# Swapping residues in an antibody Fv against LeuO

The target was LeuO, a probable helix-turn-helix transcriptional regulator from Salmonella enterica: MPEVKTEKPHLLDMGKPQLRMVDLNLLTVFDAVMQEQNITRAAHTLGMSQPAVSNAVARLKVMFNDELFVRYGRGIQPTARAFQLFGSVRQALQLGAK

The starting Fv was: VH: EVQLQQSGAELVRAGSSVKMSCKASGYSFTNSYMNWVKQRPGQGLEWIGYIIILVGTPKYNEKFKGKTTLTVDKSSSTAYMQLRSLTSEDSAVYFCARRDAGTKDELKIYWGQGTTLTVSS VL: DIQMTQTTSSLSASLGDRVTISCRASQDIDDWLNWYQQKPDGTVKLLIYYASNLASGVPSRFSGSGSGTDYSLTISNLEQEDIATYFCQQIYGYPKTFGGGTKLEIK

This is the structural model for those sequences.
Amino acid sequence: MPEVKTEKPHLLDMGKPQLRMVDLNLLTVFDAVMQEQNITRAAHTLGMSQPAVSNAVARLKVMFNDELFVRYGRGIQPTARAFQLFGSVRQALQLGAK
Amino acid sequence: EVQLQQSGAELVRAGSSVKMSCKASGYSFTNSYMNWVKQRPGQGLEWIGYIIILVGTPKYNEKFKGKTTLTVDKSSSTAYMQLRSLTSEDSAVYFCARRDAGTKDELKIYWGQGTTLTVSS
Amino acid sequence: DIQMTQTTSSLSASLGDRVTISCRASQDIDDWLNWYQQKPDGTVKLLIYYASNLASGVPSRFSGSGSGTDYSLTISNLEQEDIATYFCQQIYGYPKTFGGGTKLEIK
Repeated sequence: MPEVKTEKPHLLDMGKPQLRMVDLNLLTVFDAVMQEQNITRAAHTLGMSQPAVSNAVARLKVMFNDELFVRYGRGIQPTARAFQLFGSVRQALQLGAK
Repeated sequence: EVQLQQSGAELVRAGSSVKMSCKASGYSFTNSYMNWVKQRPGQGLEWIGYIIILVGTPKYNEKFKGKTTLTVDKSSSTAYMQLRSLTSEDSAVYFCARRDAGTKDELKIYWGQGTTLTVSS
Repeated sequence: DIQMTQTTSSLSASLGDRVTISCRASQDIDDWLNWYQQKPDGTVKLLIYYASNLASGVPSRFSGSGSGTDYSLTISNLEQEDIATYFCQQIYGYPKTFGGGTKLEIK
């Protein structure tokens, strides 16, 4: 694969690598949490421990400088930034898979 | 402030298909989950599924996967539900319910007024 | 699927009464439960989220309680506008299932 420097992208660079400056495993966790809306169920879906999912979310918060998921009662809900980021994440995951 | 306007009542023949709409007001349409719910007369509510508006990704209750298709048109701020192969069991009121992106300790869910579907033989 | 049961389908009470509506889950749902009000004209709104949190704009006479498999909605000082059908919904897992509803009438 050509090792091209690119920066058109937002934080998800494709083609190149995609994907390269971002850990795809973190993006997969983000995707699962958006769909399940529940850390425990996302962990089950991914075959990961709940602490591992929570740690991945914490890394995502630092990476994107946003809370991404805020508490409501003892549940979570996505921030507006999380929804906007999700569009880019889904696009990147689709390109990496297809 | 946020309102969901669902399409009008439908009377359709068994075996046909129908597509109903749920139009949202407001600028944050893309930052939400749009849920769909079925209510048969004198009965409780059944969750059909949701669609994540920005990406158009649906998630279905398994009971409805072969019956329904959820789509969205972001340019018109409208979500759609198509029901196929209609039978009398599909006669119900159908609601859309929008769950918006939130802030800490505040959950916002807005319901449409419902669309009544009557399936005739 | 997680079954949600509201054993009381209809309930009559007087204005000013305190009313409790029950909801039971077929498994532990860890407070992942919402309550909704459906008025006679068919309009639906969220009352309580995550078992005990009052939704914005809902009068404080509404409260939710319970844990595990057993949950309750309480309406204190019943008012005429509280005539409605009340539904619980578990949001713990998919599919998100509802109870059968409890219709509240004023004597």

The site combined helical target residues (Val33 to Glu36, Arg41, and a face running from Ala80 to Arg90) with strands between Val70 and Pro78 and loop residues including Gln37 and Asn38. Antibody residues are labelled heavy or light and numbered sequentially along each chain; unlabelled residues belong to LeuO. The structures were computed, so every effect on binding is a prediction rather than a measurement.

## Heavy Ile52Phe and Thr103Ile

Phenylalanine in place of heavy Ile52, with isoleucine in place of heavy Thr103, ranked worse than the start. Heavy Ile52 had rested against Phe86, and the heavy Thr103 backbone had hydrogen-bonded to Gln77. The mutant could not be placed reliably, leaving the cause open.

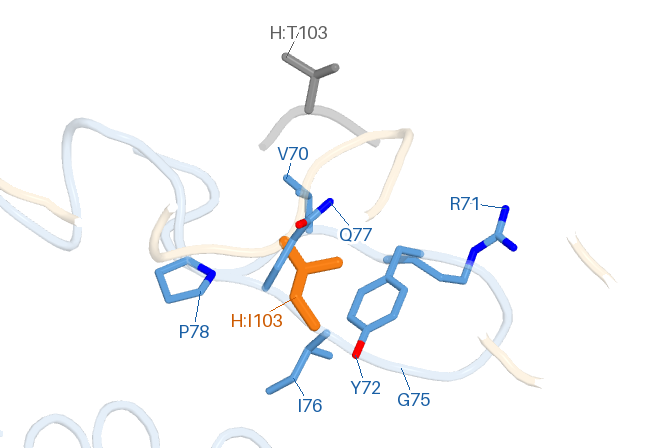
Heavy Thr103Ile overlaid on the earlier pose near Tyr72 and Gln77, with the old side chain gray, the new one orange and target residues blue. Each close-up shows one of several predicted models, with close polar atoms joined by dashes; only those that persist from model to model count as bonds in the text.

## Heavy Tyr33Trp and Tyr50Leu

Tryptophan in place of heavy Tyr33 and leucine in place of heavy Tyr50 were together expected to hurt. The tyrosines had hydrogen-bonded to the backbones of Met34 and Gln35, respectively. Losing their hydroxyls may have mattered, but no dependable pose emerged.

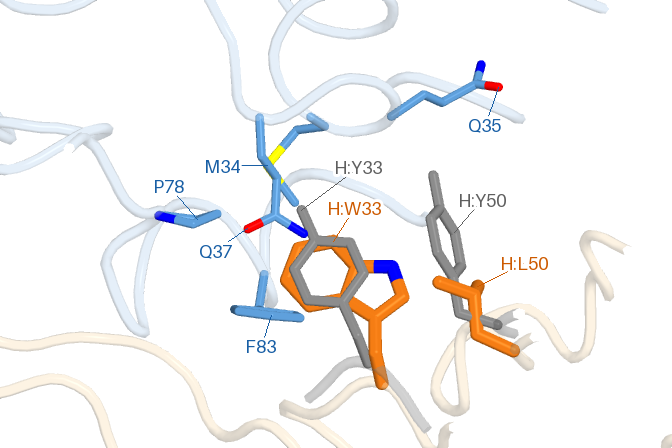
Heavy Tyr33Trp and Tyr50Leu near Met34, Gln35 and Phe83.

## Heavy Gly102Pro and light Gly93Asp

The mutant with proline in place of heavy Gly102 and aspartate in place of light Gly93 scored below the incumbent. Heavy Gly102 had shared a backbone hydrogen bond with Pro78; light Gly93 had only grazed Arg41. Proline lacks an amide hydrogen and could have disrupted that bond, though the pose was uncertain.

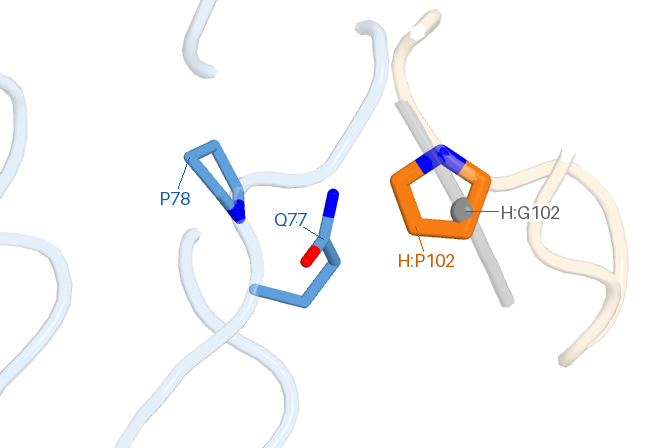
Heavy Gly102Pro beside Gln77 and Pro78.

## Heavy Tyr33Leu and Gly102Val

Leucine in place of heavy Tyr33, plus valine in place of heavy Gly102, also ranked worse. The tyrosine ring had nestled against Gln37, Pro78 and Phe83, a fit leucine might not reproduce. Neither swap was isolated, and the new contacts were unresolved.

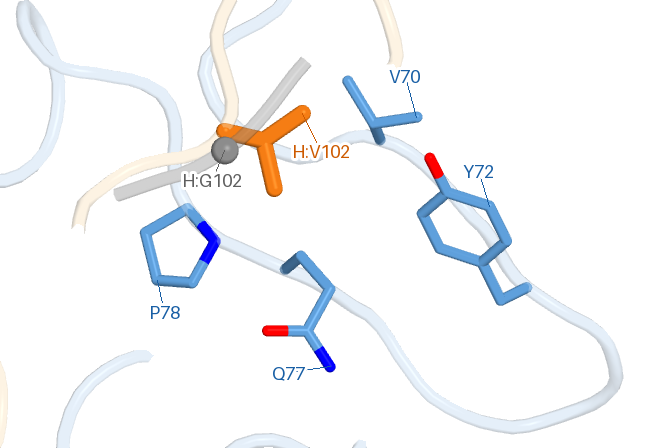
Heavy Gly102Val near Val70, Tyr72 and Pro78.

## Heavy Arg99Gln

Glutamine in place of heavy Arg99 improved the modelled interface and was carried forward. In CDR-H3, arginine had touched Tyr72 and hydrogen-bonded to Gln37 and the Ile76 backbone. Glutamine bonded to Gln37 and Gln77, while the heavy Thr103 and heavy Glu106 backbones released Gln77. A shorter, neutral amide, able to donate and accept hydrogen bonds, apparently suited these glutamines.

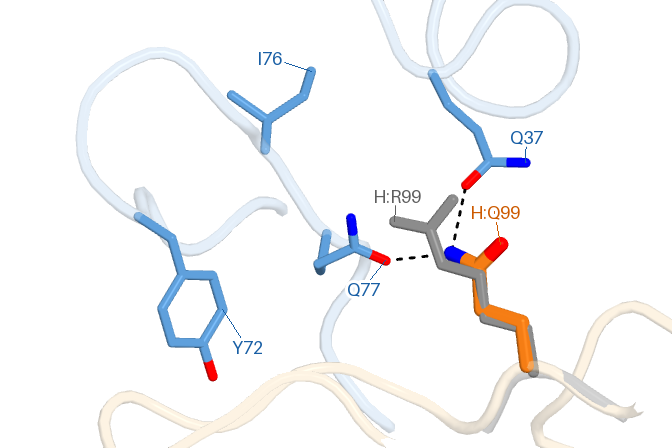
Heavy Arg99Gln among Gln37, Tyr72, Ile76 and Gln77.

## Heavy Tyr33Trp and Tyr50Glu

Tryptophan in place of heavy Tyr33, now with glutamate in place of heavy Tyr50, scored far below the incumbent. Both hydroxyls facing the Met34 and Gln35 backbones were again removed. No trustworthy pose showed what the added charge did.

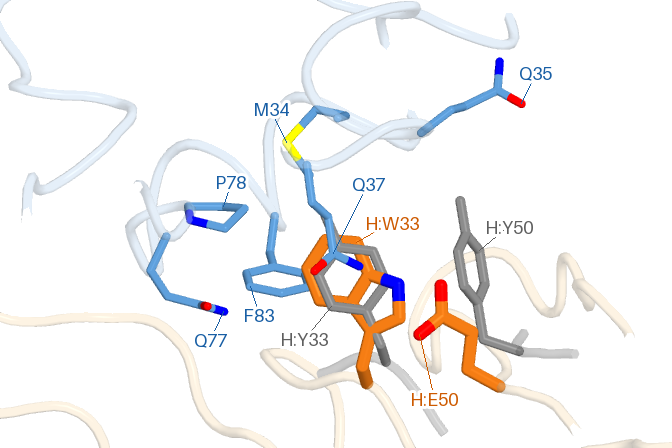
Heavy Tyr33Trp and Tyr50Glu near Met34, Gln35 and Gln37.

## Heavy Asn31Asp and Leu54Gly

Aspartate in place of heavy Asn31 and glycine in place of heavy Leu54 ranked better, and both were kept. Aspartate preserved the packing against Ala80 and Phe83 and the hydrogen bond to Gln84; glycine gave up leucine's contact with Gln84. CDR-H3 gained contacts with Gln77 and Tyr72, so the benefit may have been indirect.

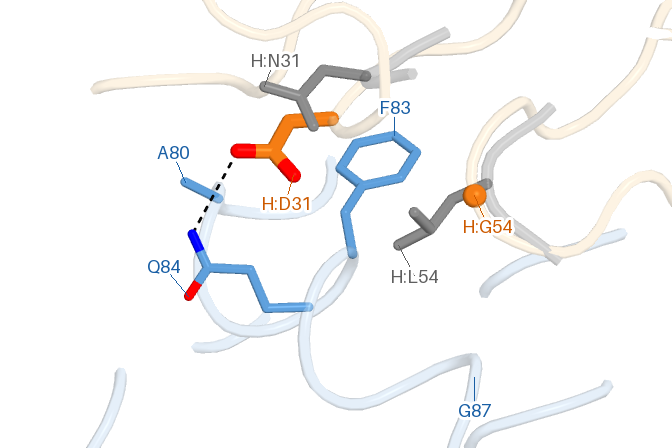
Heavy Asn31Asp and Leu54Gly along Ala80, Phe83 and Gln84.

## Heavy Ser32Thr and Gly102Phe

With threonine in place of heavy Ser32 and phenylalanine in place of heavy Gly102, the modelled interface deteriorated sharply. Threonine, like serine, scarcely reached Phe83. Phenylalanine kept the Pro78 bond and added packing against Val70, Tyr72 and Gln77, but hydrogen bonds elsewhere to Gln77 and Gln84 disappeared. The ring may have displaced its neighbours.

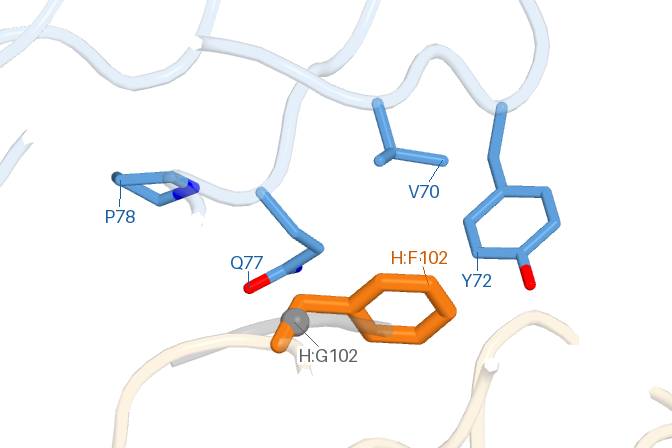
Heavy Gly102Phe beside Val70, Tyr72 and Gln77.

## Light Tyr92Asp

Aspartate in place of light Tyr92 was expected to hurt greatly. This CDR-L3 tyrosine had lain against Arg41 and bonded through its backbone to Asn38. Aspartate hardly reached either, forming no salt bridge, and heavy Gln99 lost its hold on Gln77. Aromatic bulk seemed more useful here than a complementary charge.

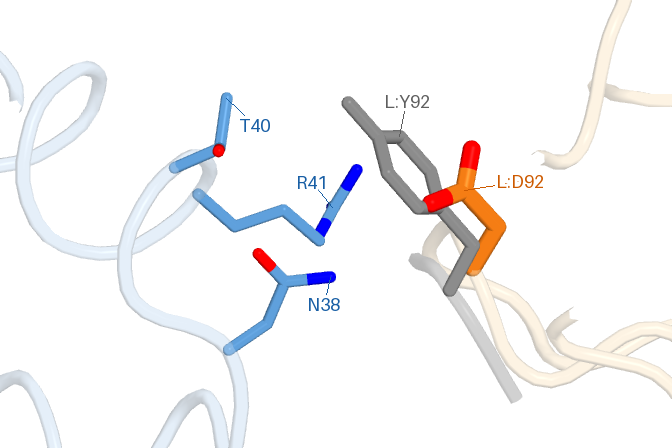
Light Tyr92Asp near Asn38, Thr40 and Arg41.

## Light Trp32Glu

Glutamate in place of light Trp32 ranked about level with the incumbent and was not adopted. The CDR-L1 tryptophan had covered Gln37, Asn38, Arg74 and Gly75. Glutamate retained the Gly75 contact and hydrogen-bonded to Asn38, which lost its bond to light Tyr92. Gains and losses apparently cancelled.

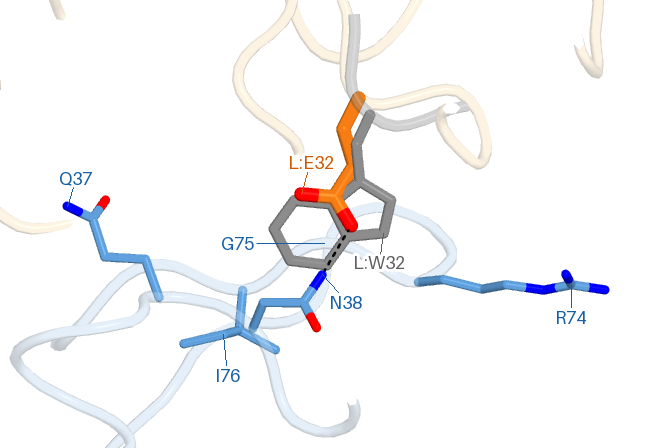
Light Trp32Glu among Gln37, Asn38, Arg74 and Gly75.

## Heavy Tyr33Arg and light Tyr94Gln

Arginine in place of heavy Tyr33, with glutamine in place of light Tyr94, ranked far worse. Light Tyr94 had touched Glu36 and hydrogen-bonded to Gln37 and the Gln35 backbone. Two rings flanking Gln37 were thus removed at once, perhaps explaining why the mutant found no convincing pose.

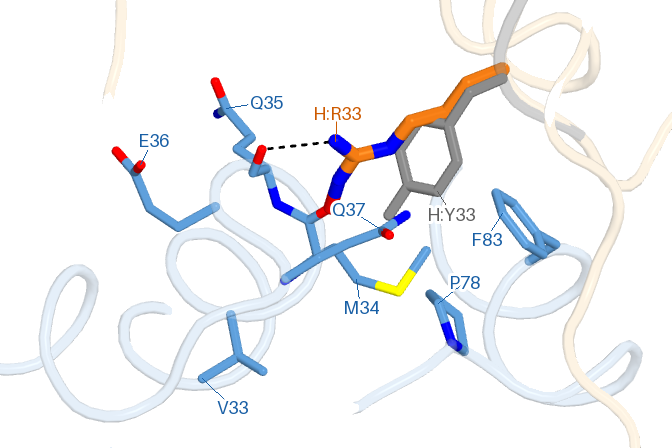
Heavy Tyr33Arg near Met34, Gln37 and Phe83.

## Heavy Gly102Thr and light Trp32Glu

Threonine in place of heavy Gly102, combined with glutamate in place of light Trp32, scored above the incumbent and replaced it. Threonine preserved the Pro78 backbone bond while adding packing against Val70 and Gln77. Glutamate exchanged tryptophan's packing for hydrogen bonds to Asn38 and the Gly75 backbone. Since glutamate alone had made little difference, threonine probably supplied the gain, by itself or through the pairing.

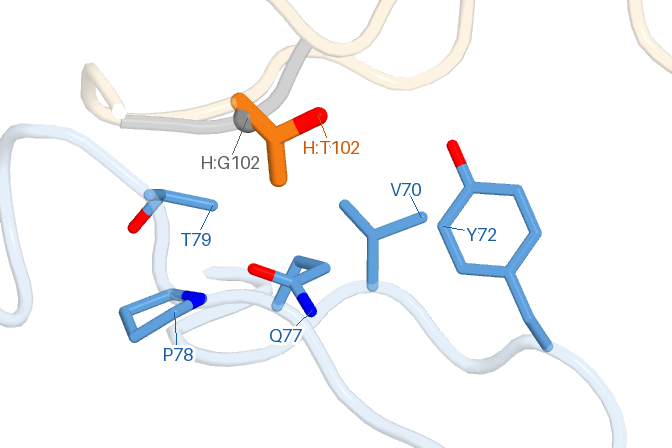
Heavy Gly102Thr beside Val70, Gln77 and Pro78.

## Light Asp30Ala and Tyr50Asn

The modelled interface deteriorated markedly with alanine in place of light Asp30 and asparagine in place of light Tyr50. Alanine settled against Arg74, which aspartate had only brushed. Asparagine still touched Tyr72 but lost tyrosine's packing and hydrogen bond with Gln77, making its shorter reach the likelier cause.

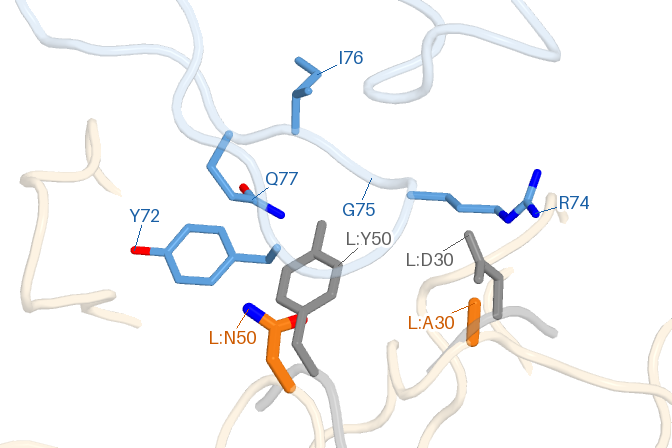
Light Tyr50Asn and Asp30Ala near Tyr72, Arg74 and Gln77.

## Heavy Tyr33Trp and Tyr50Arg

Tryptophan in place of heavy Tyr33, paired with arginine in place of heavy Tyr50, scored far below the incumbent. Tryptophan met Gln37 and Phe83 but lost the Met34 bond and Pro78 contact, suggesting a poorer fit. Arginine bonded to the Gln35 side chain instead of its backbone, and the salt bridge between heavy Lys59 and Glu36 disappeared.

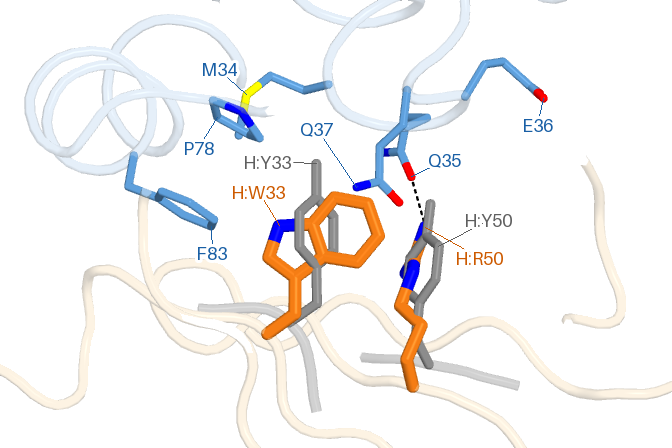
Heavy Tyr33Trp and Tyr50Arg around Met34, Gln35 and Glu36.

## Heavy Tyr50Arg and Ala101Gly

Arginine in place of heavy Tyr50, with glycine in place of heavy Ala101, ranked better and became the incumbent. Arginine hydrogen-bonded to both the backbone and side chain of Gln35, which heavy Ile52 now touched too. Glycine largely withdrew from Thr79, Ala80 and Phe83, while heavy Lys59 lost its salt bridge and heavy Gln99 its Gln37 bond. Fuller engagement of Gln35 or a more flexible loop may have compensated; the swaps were not separated.

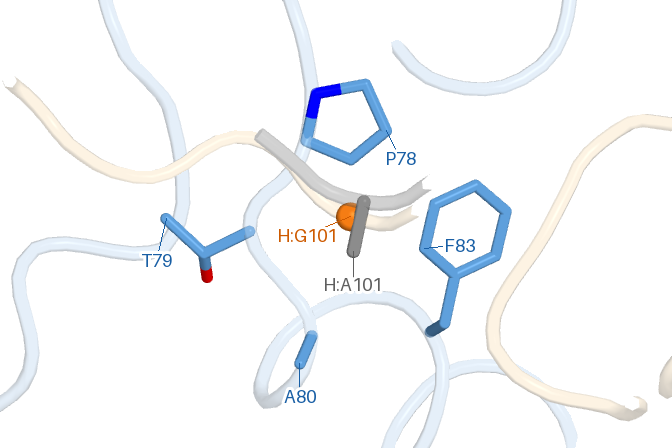
Heavy Ala101Gly beside Thr79, Ala80 and Phe83.

## Heavy Tyr33Glu and Val55Ala

Together, glutamate in place of heavy Tyr33 and alanine in place of heavy Val55 were expected to hurt. Glutamate bonded to Gln37 and touched Phe83 but surrendered Met34 and Pro78. Alanine kept valine's contact with Phe86, so the missing tyrosine seemed the greater cost.

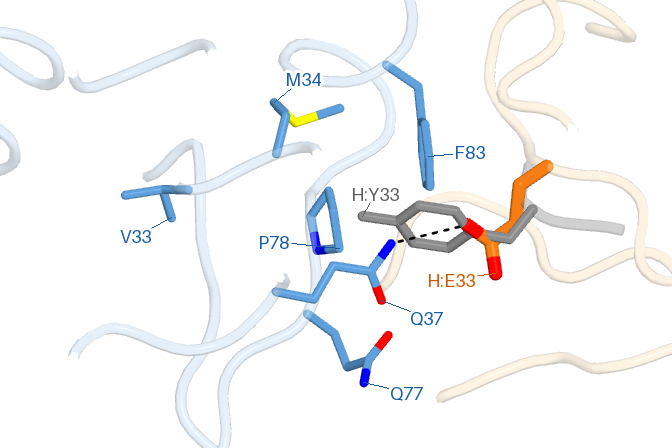
Heavy Tyr33Glu among Met34, Gln37, Pro78 and Phe83.

## Heavy Ile52Asp and light Asn53Leu

The mutant carrying aspartate in place of heavy Ile52 and leucine in place of light Asn53 ranked far worse. Isoleucine had fitted against Gln35, Phe83 and Phe86, whereas asparagine had merely skimmed Tyr72. A charge beside two phenylalanines was plausibly costly, although no reliable pose supported this reading.

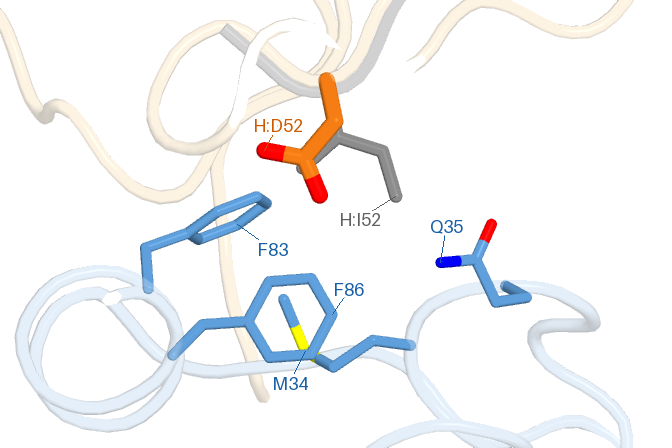
Heavy Ile52Asp overlaid on the earlier pose near Gln35, Phe83 and Phe86.

## Light Glu32Trp and Tyr92His

Restoring tryptophan in place of light Glu32, with histidine in place of light Tyr92, scored far below the incumbent. Tryptophan traded glutamate's hydrogen bonds for packing against Asn38, Gly75 and Ile76. Histidine gained a backbone bond to Asn38, where tyrosine's contacts had become marginal. Since tryptophan and glutamate had earlier ranked alike, these contacts did not readily explain so large a drop.

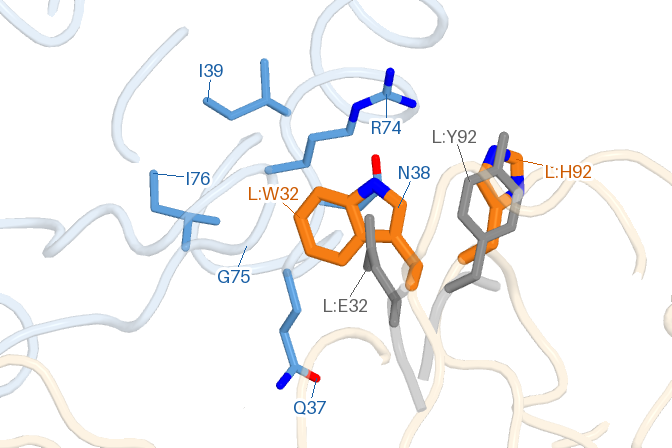
Light Glu32Trp and Tyr92His near Asn38, Gly75 and Ile76.

## The final design and what LeuO asked of it

The best design overall was: VH: EVQLQQSGAELVRAGSSVKMSCKASGYSFTDSYMNWVKQRPGQGLEWIGRIIIGVGTPKYNEKFKGKTTLTVDKSSSTAYMQLRSLTSEDSAVYFCARQDGTTKDELKIYWGQGTTLTVSS VL: DIQMTQTTSSLSASLGDRVTISCRASQDIDDELNWYQQKPDGTVKLLIYYASNLASGVPSRFSGSGSGTDYSLTISNLEQEDIATYFCQQIYGYPKTFGGGTKLEIK

It ranked far better than the start, carrying heavy Asp31, Arg50, Gly54, Gln99, Gly101 and Thr102, together with light Glu32. Its interface was predicted with confidence.

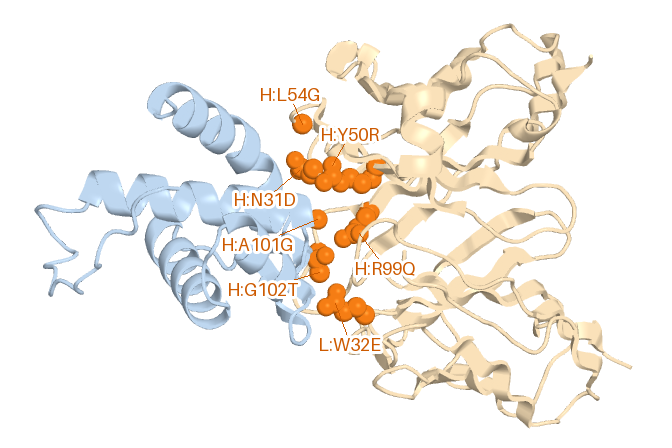
The final complex, with LeuO pale blue, the Fv pale orange and side chains that differ from the start as orange spheres.

The predictions favored tyrosines that both packed and hydrogen-bonded: heavy Tyr33 between Met34, Gln37, Pro78 and Phe83; light Tyr50 against Tyr72 and Gln77; and light Tyr94 along Gln35 to Gln37. Every mutant replacing one ranked worse, although each carried a second swap. Nonpolar heavy Ile52 and heavy Val55 covered Phe86.

Around these, the predictions favored hydrogen-bonding partners for the target's amides: heavy Gln99 for Gln77 and, as parts of paired swaps, heavy Arg50 for Gln35, heavy Asp31 for Gln84 and light Glu32 for Asn38. At heavy position 102 they favored threonine, which reached Val70 while preserving the Pro78 backbone bond. Proline, valine and phenylalanine there appeared only in losing pairs, though valine's result may have reflected the accompanying loss of heavy Tyr33.

The predictions argued against aspartate at light position 92 and, less directly, against histidine there or a charge at heavy position 52. Extra packing was no guarantee of improvement when existing hydrogen bonds were lost along the way.